Reshaping a nanobody against acetolactate synthase

The target is an acetolactate synthase sequence from Verrucomicrobiota, possibly a single domain of the protein. The site is a surface of beta strands and adjoining loops, mixing hydrophobic, polar and charged side chains.

Target sequence: MPAKTTLARQPDTVTQFSVFTPNRLGRLHDLVNLLATHGVHVLALTVLDTTDSAVIRFVVDDPERARGLLVHHGFPFTESPLLAVEVDSAAELNRLMAALLEAELNINYLYSFIPHPQGKSILGLSMEDNEMAEQVLQRHQFRVLRQADVSR

Starting nanobody: EVQLVESGGGLVQAGGFLRLSCELRGSTLNDYISAWFRQAPGKEREFVAGMLANEKYAEFVKGRFTISRDNAKSTVYLQMSSLKPEDTAIYFCARTFIARSIEDESQYKYWGRGTQVTVSS

Modelled complex:
Amino acid sequence: MPAKTTLARQPDTVTQFSVFTPNRLGRLHDLVNLLATHGVHVLALTVLDTTDSAVIRFVVDDPERARGLLVHHGFPFTESPLLAVEVDSAAELNRLMAALLEAELNINYLYSFIPHPQGKSILGLSMEDNEMAEQVLQRHQFRVLRQADVSR
Amino acid sequence: EVQLVESGGGLVQAGGFLRLSCELRGSTLNDYISAWFRQAPGKEREFVAGMLANEKYAEFVKGRFTISRDNAKSTVYLQMSSLKPEDTAIYFCARTFIARSIEDESQYKYWGRGTQVTVSS
């Protein structure tokens, strides 16, 4: 693992990539295919399609290799932490939303991980304050996952 | 608390240059869609430039302004050249995570307080 420094660095937090690409047919396929052909597995993905371009947000099992591929192939991208939480039922989802609402924590966006046959469902959340949201959800007995947890 | 802080405005002669900066404070998130808008006195706020995968510019700034970003500093820039008196306005930076059109001000979640640009004859 890389060396840890300040509060602004949170090693082991799930890494989300945001790839910014022209809004052209086949660009999503090109990205997914690039990752797949190099042994990098997409665990979660969502696409925002605008009139001019697309934002492809995704989580992979090997963020270090994904980063290398994106740099090598010239994709404009950013990396940001994503809050990954196990949620296995509608009742748990309701409880999660209530906990965030009670704490007055705003959600920027969220999306589901691709289901694993033997694993629990995972929800990826982008929060205005990821650290506070993590603390709130842990206090409410939700399991918050690290990169190593999702990469298994 | 998430804040956008503009800087770099001021008074400049026609034909001059300015570089506006928009720094994100209170967040390490960097997957924003970014844009600049401006509002002249008595006018509606209007789109100037936006950035996602490609830069997009309002027709009235064609070839004169350049938008760019520095993710390490959480900052978006507007390089303004060949300035004209009609460019006089308060310039606002804006960011959002989701937008159908980067030109539509109603889709931006975060706004700065604005920086005044005044271009004299």
């Amino acid at each position: 693992m890389p060396a840890k420094t300040t509060l602004a660095r949170q090693p082991d937090t799930v890494t989300q990539f945001s790839v910014f690409t022209p809004n052209r047919l086949g660009r999503l396929h090109d990205l997914v295919n690039l990752l797949a052909t190099h042994g990098v597995h997409v665990l979660a993905l969502t696409v925002l399609d605008t009139t001019d371009s697309a934002v492809i947000r995704f989580v992979v099992d090997d963020p270090e290799r994904a980063r290398g591929l994106l740099v090598h192939h010239g994709f404009p991208f950013t990396e940001s932490p994503l809050l990954a939480v196990e949620v296995d039922s509608a009742a748990e989802l309701n409880r999660l939303m209530a906990a965030l609402l009670e704490a007055e924590l705003n959600i920027n966006y969220l999306y589901s991980f691709i289901p694993h046959p033997q694993g629990k469902s995972i929800l990826g959340l982008s929060m205005e304050d990821n650290e506070m949201a993590e603390q709130v959800l842990q206090r409410h007995q939700f399991r918050v996952l690290r990169q190593a947890d999702v990469s298994r | 608390e998430v804040q956008l802080v503009e800087s770099g405005g001021g008074l400049v002669q026609a034909g001059g240059f300015l570089r506006l900066s928009c720094e994100l404070r209170g967040s390490t998130l960097n997957d924003y869609i970014s844009a600049w808008f401006r509002q002249a006195p008595g006018k509606e706020r209007e789109f100037v430039a936006g950035m996602l995968a490609n830069e997009k510019y309002a027709e009235f700034v064609k070839g004169r302004f350049t938008i760019s970003r520095d993710n390490a500093k959480s900052t978006v820039y507007l390089q303004m050249s060949s300035l004209k008196p009609e460019d006089t306005a308060i310039y606002f930076c804006a960011r959002t995570f989701i937008a159908r059109s980067i030109e539509d001000e109603s889709q931006y979640k975060y706004w700065g307080r604005g920086t005044q640009v005044t271009v004299s004859s």

All structures and outcomes here are computed, so every statement about binding is a prediction from a modeled interface. Numbering runs sequentially along each chain and follows no antibody scheme. Mutations are always in the nanobody, whose binding loops are CDR1, CDR2 and CDR3. Each round is compared with the current lead, initially the starting design.

The first round makes Ile98Thr in CDR3, where isoleucine rests against the target's Leu48. The mutation is predicted to be neutral and is not kept. Threonine only grazes Leu48 and its surroundings, suggesting that this hydrophobic contact contributes little.

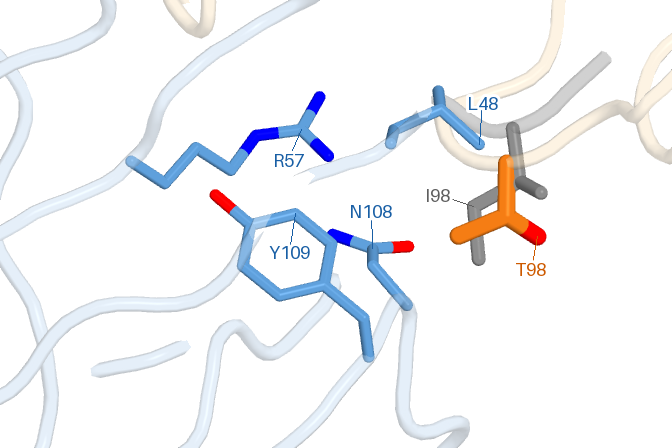
Ile98Thr near target Leu48, Arg57, Asn108 and Tyr109, with the old side chain gray, the new one orange and target residues blue. In every panel, a dashed line is a polar contact in that particular model; only those that persist from model to model count as bonds in the text.

Round two tests Tyr110Phe in CDR3. The tyrosine hydrogen-bonds to target Asn108 and Glu128 and lies against the latter. The variant underperforms in silico and is dropped. It cannot be placed reliably, but since phenylalanine lacks only the hydroxyl, a purely nonpolar ring probably suits these polar neighbors poorly.

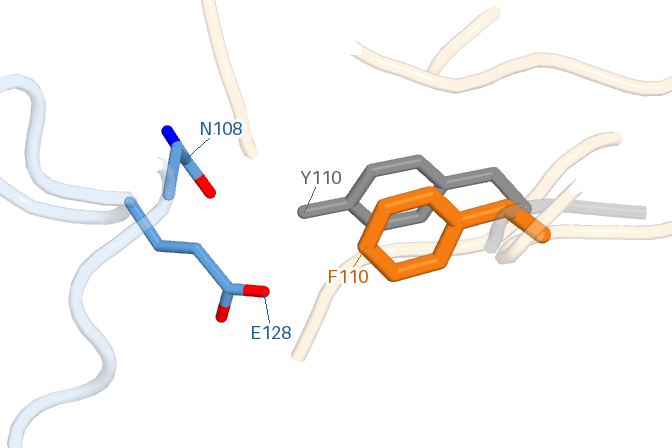
Tyr110Phe beside target Asn108 and Glu128.

Round three combines Asp31Ile and Tyr32Arg in CDR1 with Lys109Leu in CDR3. Asp31 forms a salt bridge and a backbone hydrogen bond with target Arg57 and hydrogen-bonds to target Tyr109. Tyr32 brushes target Phe20, while Lys109 bonds to target Asn108 and pairs with Glu128. Computed binding goes down sharply, and the variant is discarded without a dependable pose. Replacing charged partners with hydrocarbon is a plausible cause, though the mutations cannot be separated.

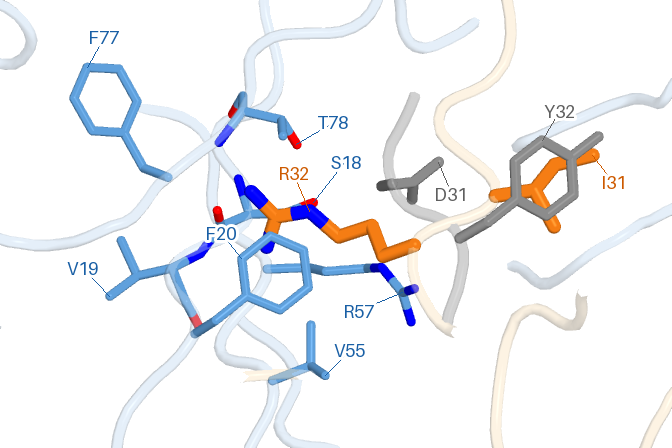
Asp31Ile and Tyr32Arg overlaid on the earlier pose, near target Ser18, Phe20 and Arg57.

Round four makes Tyr110Arg, again replacing the tyrosine that bonds to target Asn108 and Glu128. This is predicted to be beneficial and becomes the current lead. Arginine makes only slight contact with Glu128, while the nanobody's Leu29 now settles against that residue. A positive charge near the glutamate may help. Together with the phenylalanine result, this suggests a preference for a polar or charged tip.

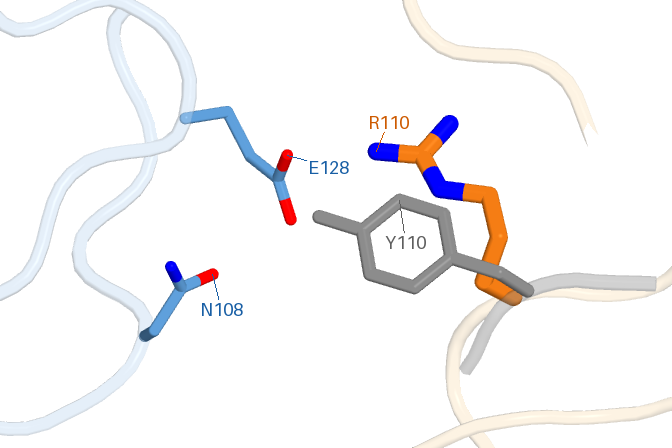
Tyr110Arg beside target Asn108 and Glu128.

Round five tries Phe97Tyr in CDR3. The phenylalanine lies against target Asn108 and Tyr109, with a backbone hydrogen bond to Arg57. Computed binding is essentially unchanged, and the lead stands. Tyrosine reproduces these contacts, so the added hydroxyl appears tolerated but unused.

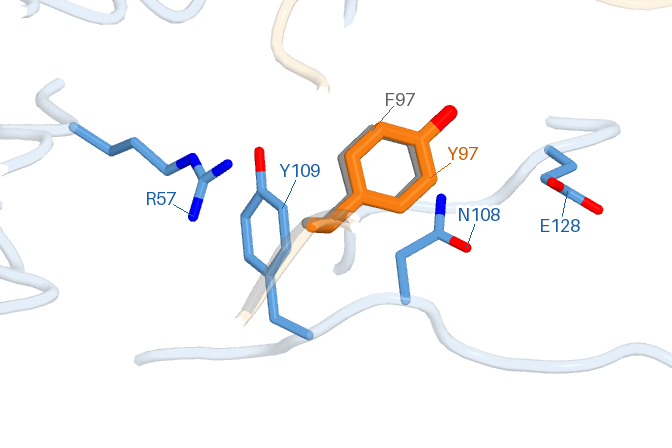
Phe97Tyr among target Arg57, Asn108, Tyr109 and Glu128.

Round six introduces Phe97Pro, Ala99Val and Ile102Val in CDR3. Phe97 holds the contacts just described, Ala99 skims target Leu48 and Thr50, and Ile102 has no lasting partner. The combination is computed to be strongly unfavorable and is set aside, with no trustworthy placement. Proline removes the aromatic ring and constrains the backbone, making it a reasonable suspect, although either valine could contribute.

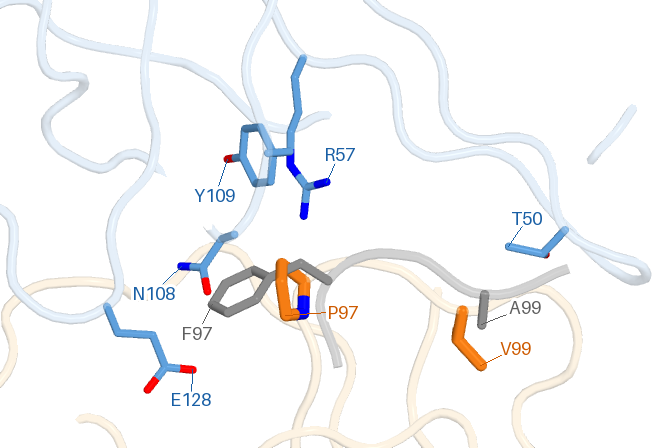
Phe97Pro and Ala99Val near target Thr50, Arg57, Asn108 and Tyr109.

Round seven makes Asn30Lys in CDR1. The asparagine touches and hydrogen-bonds to target Thr78 and also bonds to the backbone of Glu79. The variant outperforms the current lead in silico and replaces it. Lys30 still leans on Thr78, and its backbone now bonds to target Ser80. The loop may sit better along this strand, perhaps helped by a positive charge near Glu79, though no salt bridge appears.

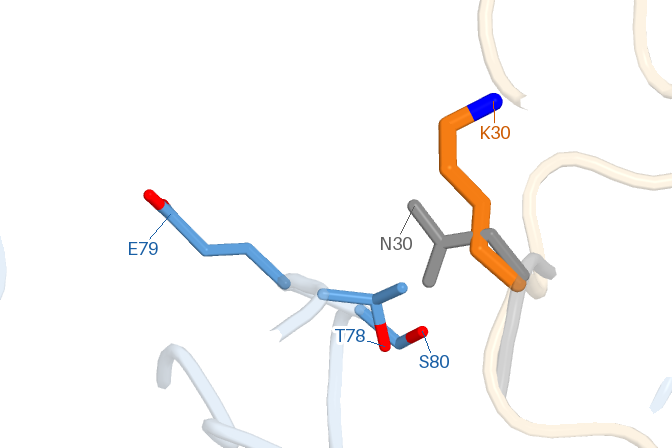
Asn30Lys alongside target Thr78, Glu79 and Ser80.

Round eight tests Ile98Asn, with the isoleucine now contacting both Leu48 and Tyr109 of the target. The predicted effect is neutral, so isoleucine stays. Asparagine meets these residues only faintly, as threonine did, reinforcing the inference that close hydrophobic packing here is dispensable.

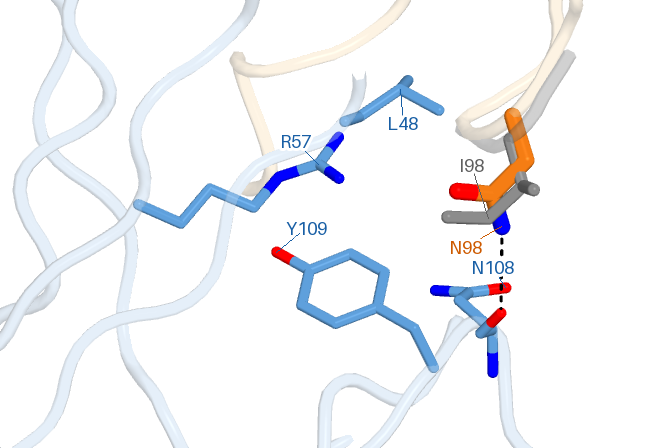
Ile98Asn near target Leu48, Arg57, Asn108 and Tyr109.

Round nine joins Leu29Gln and Asp31Ile in CDR1 with Lys56Tyr in CDR2. Leu29 rests against target Pro81 and Glu128, and Asp31 bonds to target Gln16, Arg57 and Tyr109. Lys56 hydrogen-bonds to target Thr51 and forms a salt bridge with Asp52. The variant is predicted to bind far worse and is abandoned. Its pose is uncertain, but losing charge pairs in both loops could explain the decline.

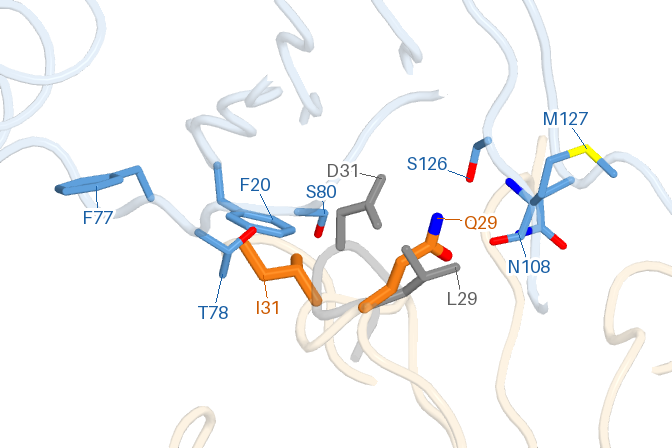
Asp31Ile and Leu29Gln overlaid on the earlier pose, near target Phe20, Thr78, Ser80 and Met127.

Round ten combines Leu29Asn, Phe97Tyr and Ile98Asn. On the target, Leu29 contacts Pro81 and Glu128, Phe97 contacts Arg57, Asn108 and Tyr109, and Ile98 contacts Leu48 and Tyr109. The set performs about like the current lead in silico and is not adopted. Asn29 hydrogen-bonds to the target backbone at Met127 and Asn98 at Asn108, while Tyr97 preserves the old contacts. Thr28 gains target Pro81 and Asp31 gains target Ser18, but Leu52 loses target Thr50. New polar bonds seem to offset lost packing.

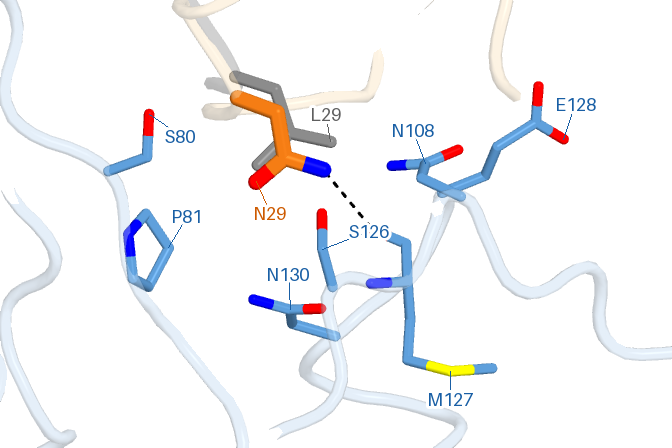
Leu29Asn near target Ser80, Pro81, Met127 and Glu128.

Round eleven pairs Leu29Ile with the CDR2 mutations Leu52Gly and Ala53Ile. Leu29 touches target Pro81 and Glu128, Leu52 covers target Phe20, Thr50, Ser53 and Val55, and Ala53 fits against target Phe20, Thr21 and Pro22. The set is predicted to be highly deleterious and is rejected, with no reliable pose. Glycine may leave a hydrophobic patch uncovered, and isoleucine may crowd the space alanine occupied, though neither effect is isolated.

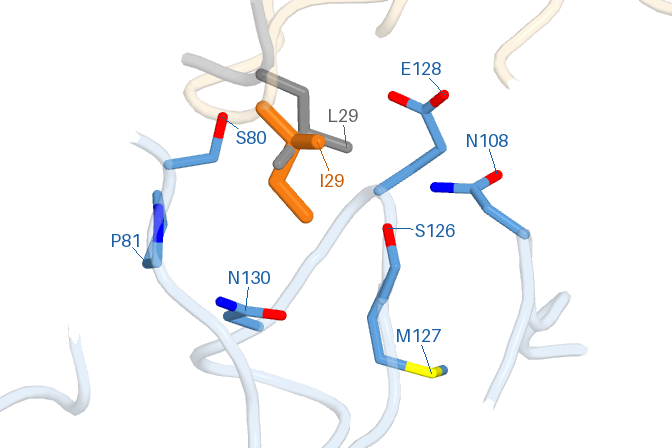
Leu29Ile overlaid on the earlier pose, near target Ser80, Pro81, Met127 and Glu128.

Round twelve makes Tyr32Val, Asn54Pro and Phe97Ile, one in each loop. Tyr32 grazes target Phe20, Asn54 grazes target Pro22, Asp52 and Ser53, and Phe97 sits against target Asn108 and Tyr109. Computed binding falls steeply, leaving the lead in place and the variant's position unresolved. A branched side chain may substitute poorly for the flat ring at 97, but proline could also distort CDR2.

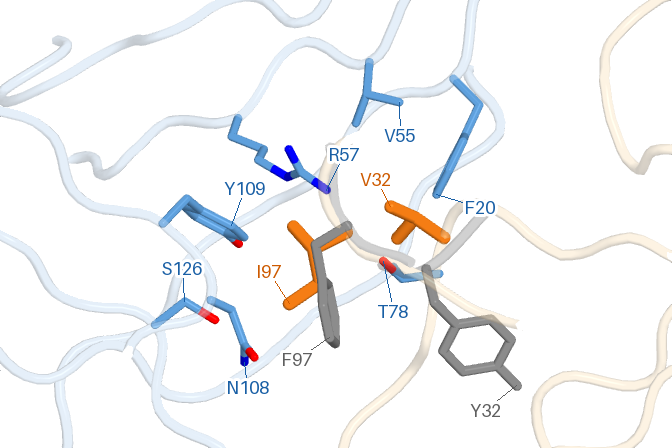
Phe97Ile and Tyr32Val overlaid on the earlier pose, near target Phe20, Arg57, Asn108 and Tyr109.

Round thirteen introduces Ser27Asn, Leu29Asn and Ile33Phe in CDR1. Ser27 hydrogen-bonds to target Glu128, Leu29 lies against Pro81 and Glu128, and Ile33 scarcely reaches target Leu48. Computed binding goes up, and all three mutations enter the current lead. Asn27 has no stable partner, Asn29 touches target Ser80 and bonds to the Met127 backbone, and Phe33 covers target Leu48 and Thr50. Asp31 again gains target Ser18, while Leu52 and Ala53 give up some contacts. The larger ring may fill space that isoleucine left open, but the credit belongs to the set.

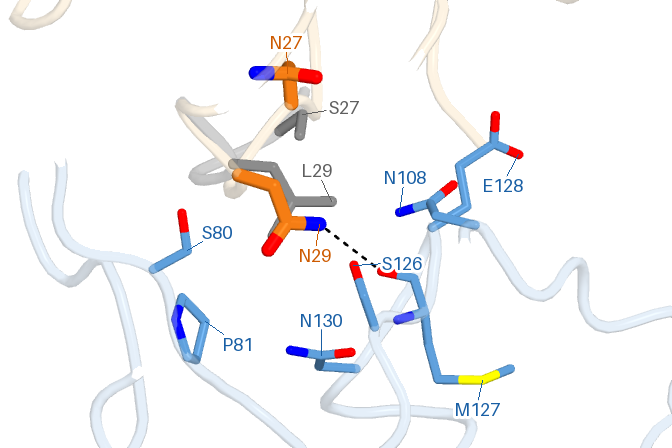
Leu29Asn and Ser27Asn near target Ser80, Pro81, Met127 and Glu128.

Round fourteen tests Ala99Gly in CDR3, where alanine lightly touches target Leu48, Asp49 and Thr50. The mutation is computed to be strongly unfavorable and is not retained. Glycine keeps the same faint contacts, so these do not explain the drop. The nanobody's Arg95 does lose a salt bridge to target Glu128, suggesting that added flexibility unsettles the loop.

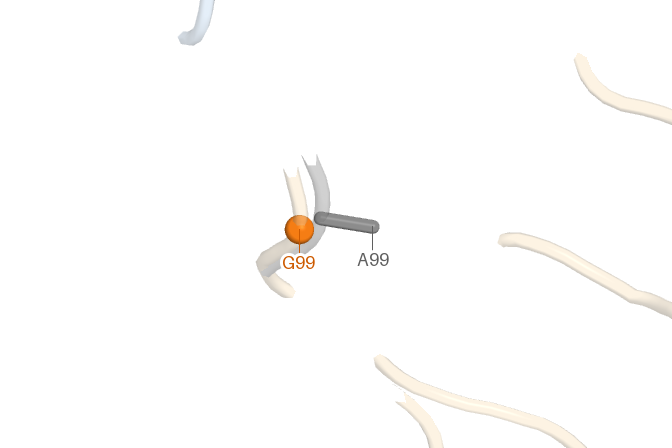
Ala99Gly, with no target residue close enough to be drawn.

Round fifteen makes Asn54Thr in CDR2, at a position now without a persistent target contact. It is predicted to be neutral, and the lead is unchanged. Threonine finds no partner either, which probably explains the tolerance.

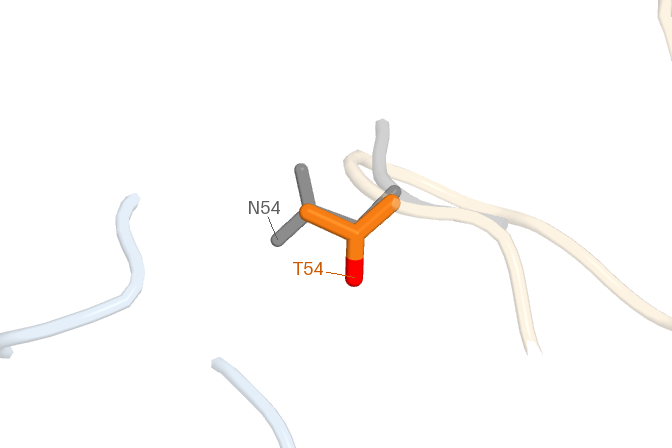
Asn54Thr, with no target residue near enough to show.

Round sixteen tries Asp31Gln. The aspartate now hydrogen-bonds to target Gln16, Ser18 and Tyr109, nestles against the latter two, and keeps its salt bridge and backbone bond with Arg57. The variant is predicted to bind much worse and is discarded, with no dependable pose. Glutamine is polar but longer and uncharged, so this network probably needs a short, negative side chain. That reading also fits both variants containing Asp31Ile.

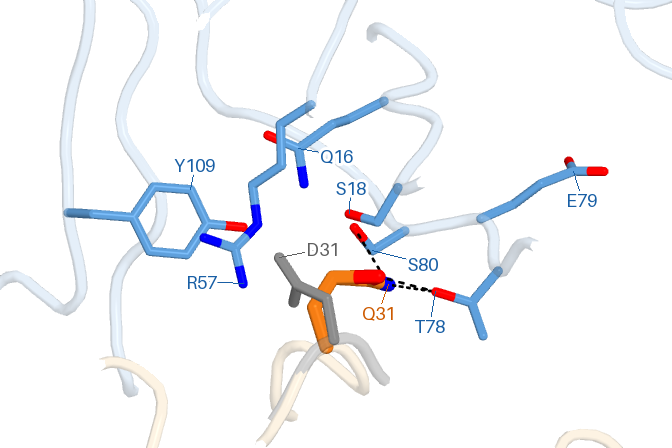
Asp31Gln among target Gln16, Ser18, Arg57 and Tyr109.

Round seventeen combines Asn54Thr, Phe97Tyr and Arg100Lys. Asn54 has no steady partner, Phe97 contacts target Arg57, Asn108 and Tyr109, and Arg100 in CDR3 bonds backbone to backbone with target Thr51. The variant underperforms in silico and is dropped. Thr54 stays free, Tyr97 keeps its contacts, and Lys100 adds backbone hydrogen bonding to Thr51. However, Asn29 loses target Ser80 and Arg95 loses target Glu128. Suspicion falls on Arg100Lys because the others were neutral alone, though a combined effect remains possible.

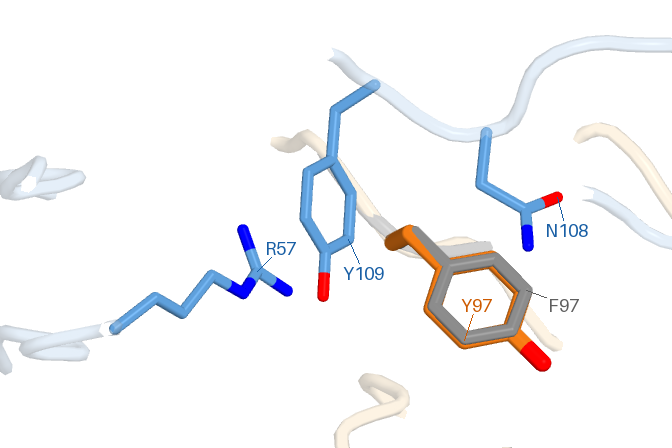
Phe97Tyr beside target Arg57, Asn108 and Tyr109.

Round eighteen makes Thr28Ile, Lys56Asn and Phe97Thr. Thr28 in CDR1 brushes target Pro81 and Glu128, Lys56 pairs with target Asp52, and Phe97 lies against target Asn108 and Tyr109. The set is predicted to be severely deleterious and is rejected, without a reliable placement. Losing the salt bridge, the aromatic ring or both is the likely cause.

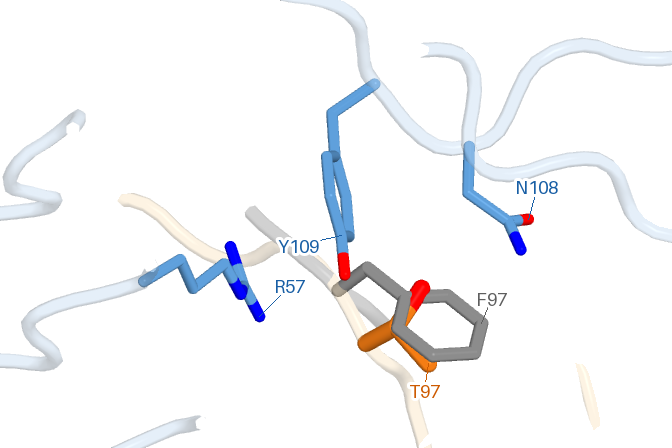
Phe97Thr near target Arg57, Asn108 and Tyr109.

The best design is therefore the lead from round thirteen, carrying Ser27Asn, Leu29Asn, Asn30Lys, Ile33Phe and Tyr110Arg. It is predicted to bind far better than the starting nanobody, and its modeled interface is moderately confident.

Final nanobody: EVQLVESGGGLVQAGGFLRLSCELRGNTNKDYFSAWFRQAPGKEREFVAGMLANEKYAEFVKGRFTISRDNAKSTVYLQMSSLKPEDTAIYFCARTFIARSIEDESQYKRWGRGTQVTVSS

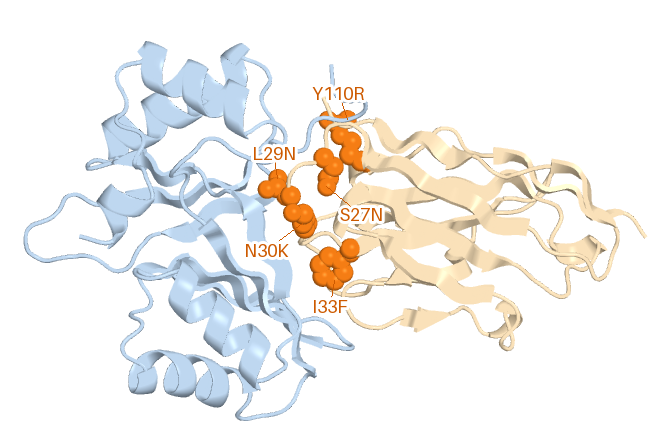
The final complex, with the target pale blue, the nanobody pale orange and side chains that differ from the start as orange spheres.

The predictions favor a binder anchored by aspartate at position 31, facing the target's Arg57, Gln16, Ser18 and Tyr109. Around it, they favor positive charges opposite target acids: Lys56 pairs with Asp52, and both Arg95 and Arg110 form salt bridges with Glu128 in the final model. Lys30 suits the target strand around Thr78 and Ser80, and the neighboring Asn29 can reach the backbone of target Met127.

The favored packing comes from an aromatic ring at 97, either phenylalanine or tyrosine, against target Asn108 and Tyr109. Phe33 covers target Leu48 and Thr50, while Leu52 and the small Ala53 meet target Phe20, although evidence for these three comes only from combined mutations. Position 98 tolerates small polar residues, and position 54 accepts threonine.

The clearest things to avoid, according to the predictions, are loss of the aspartate at 31, glycine at 99 and phenylalanine at 110. Combinations that remove the ring at 97, the charge at 56 or the leucine at 52 also fare badly in the models, so those features are best preserved.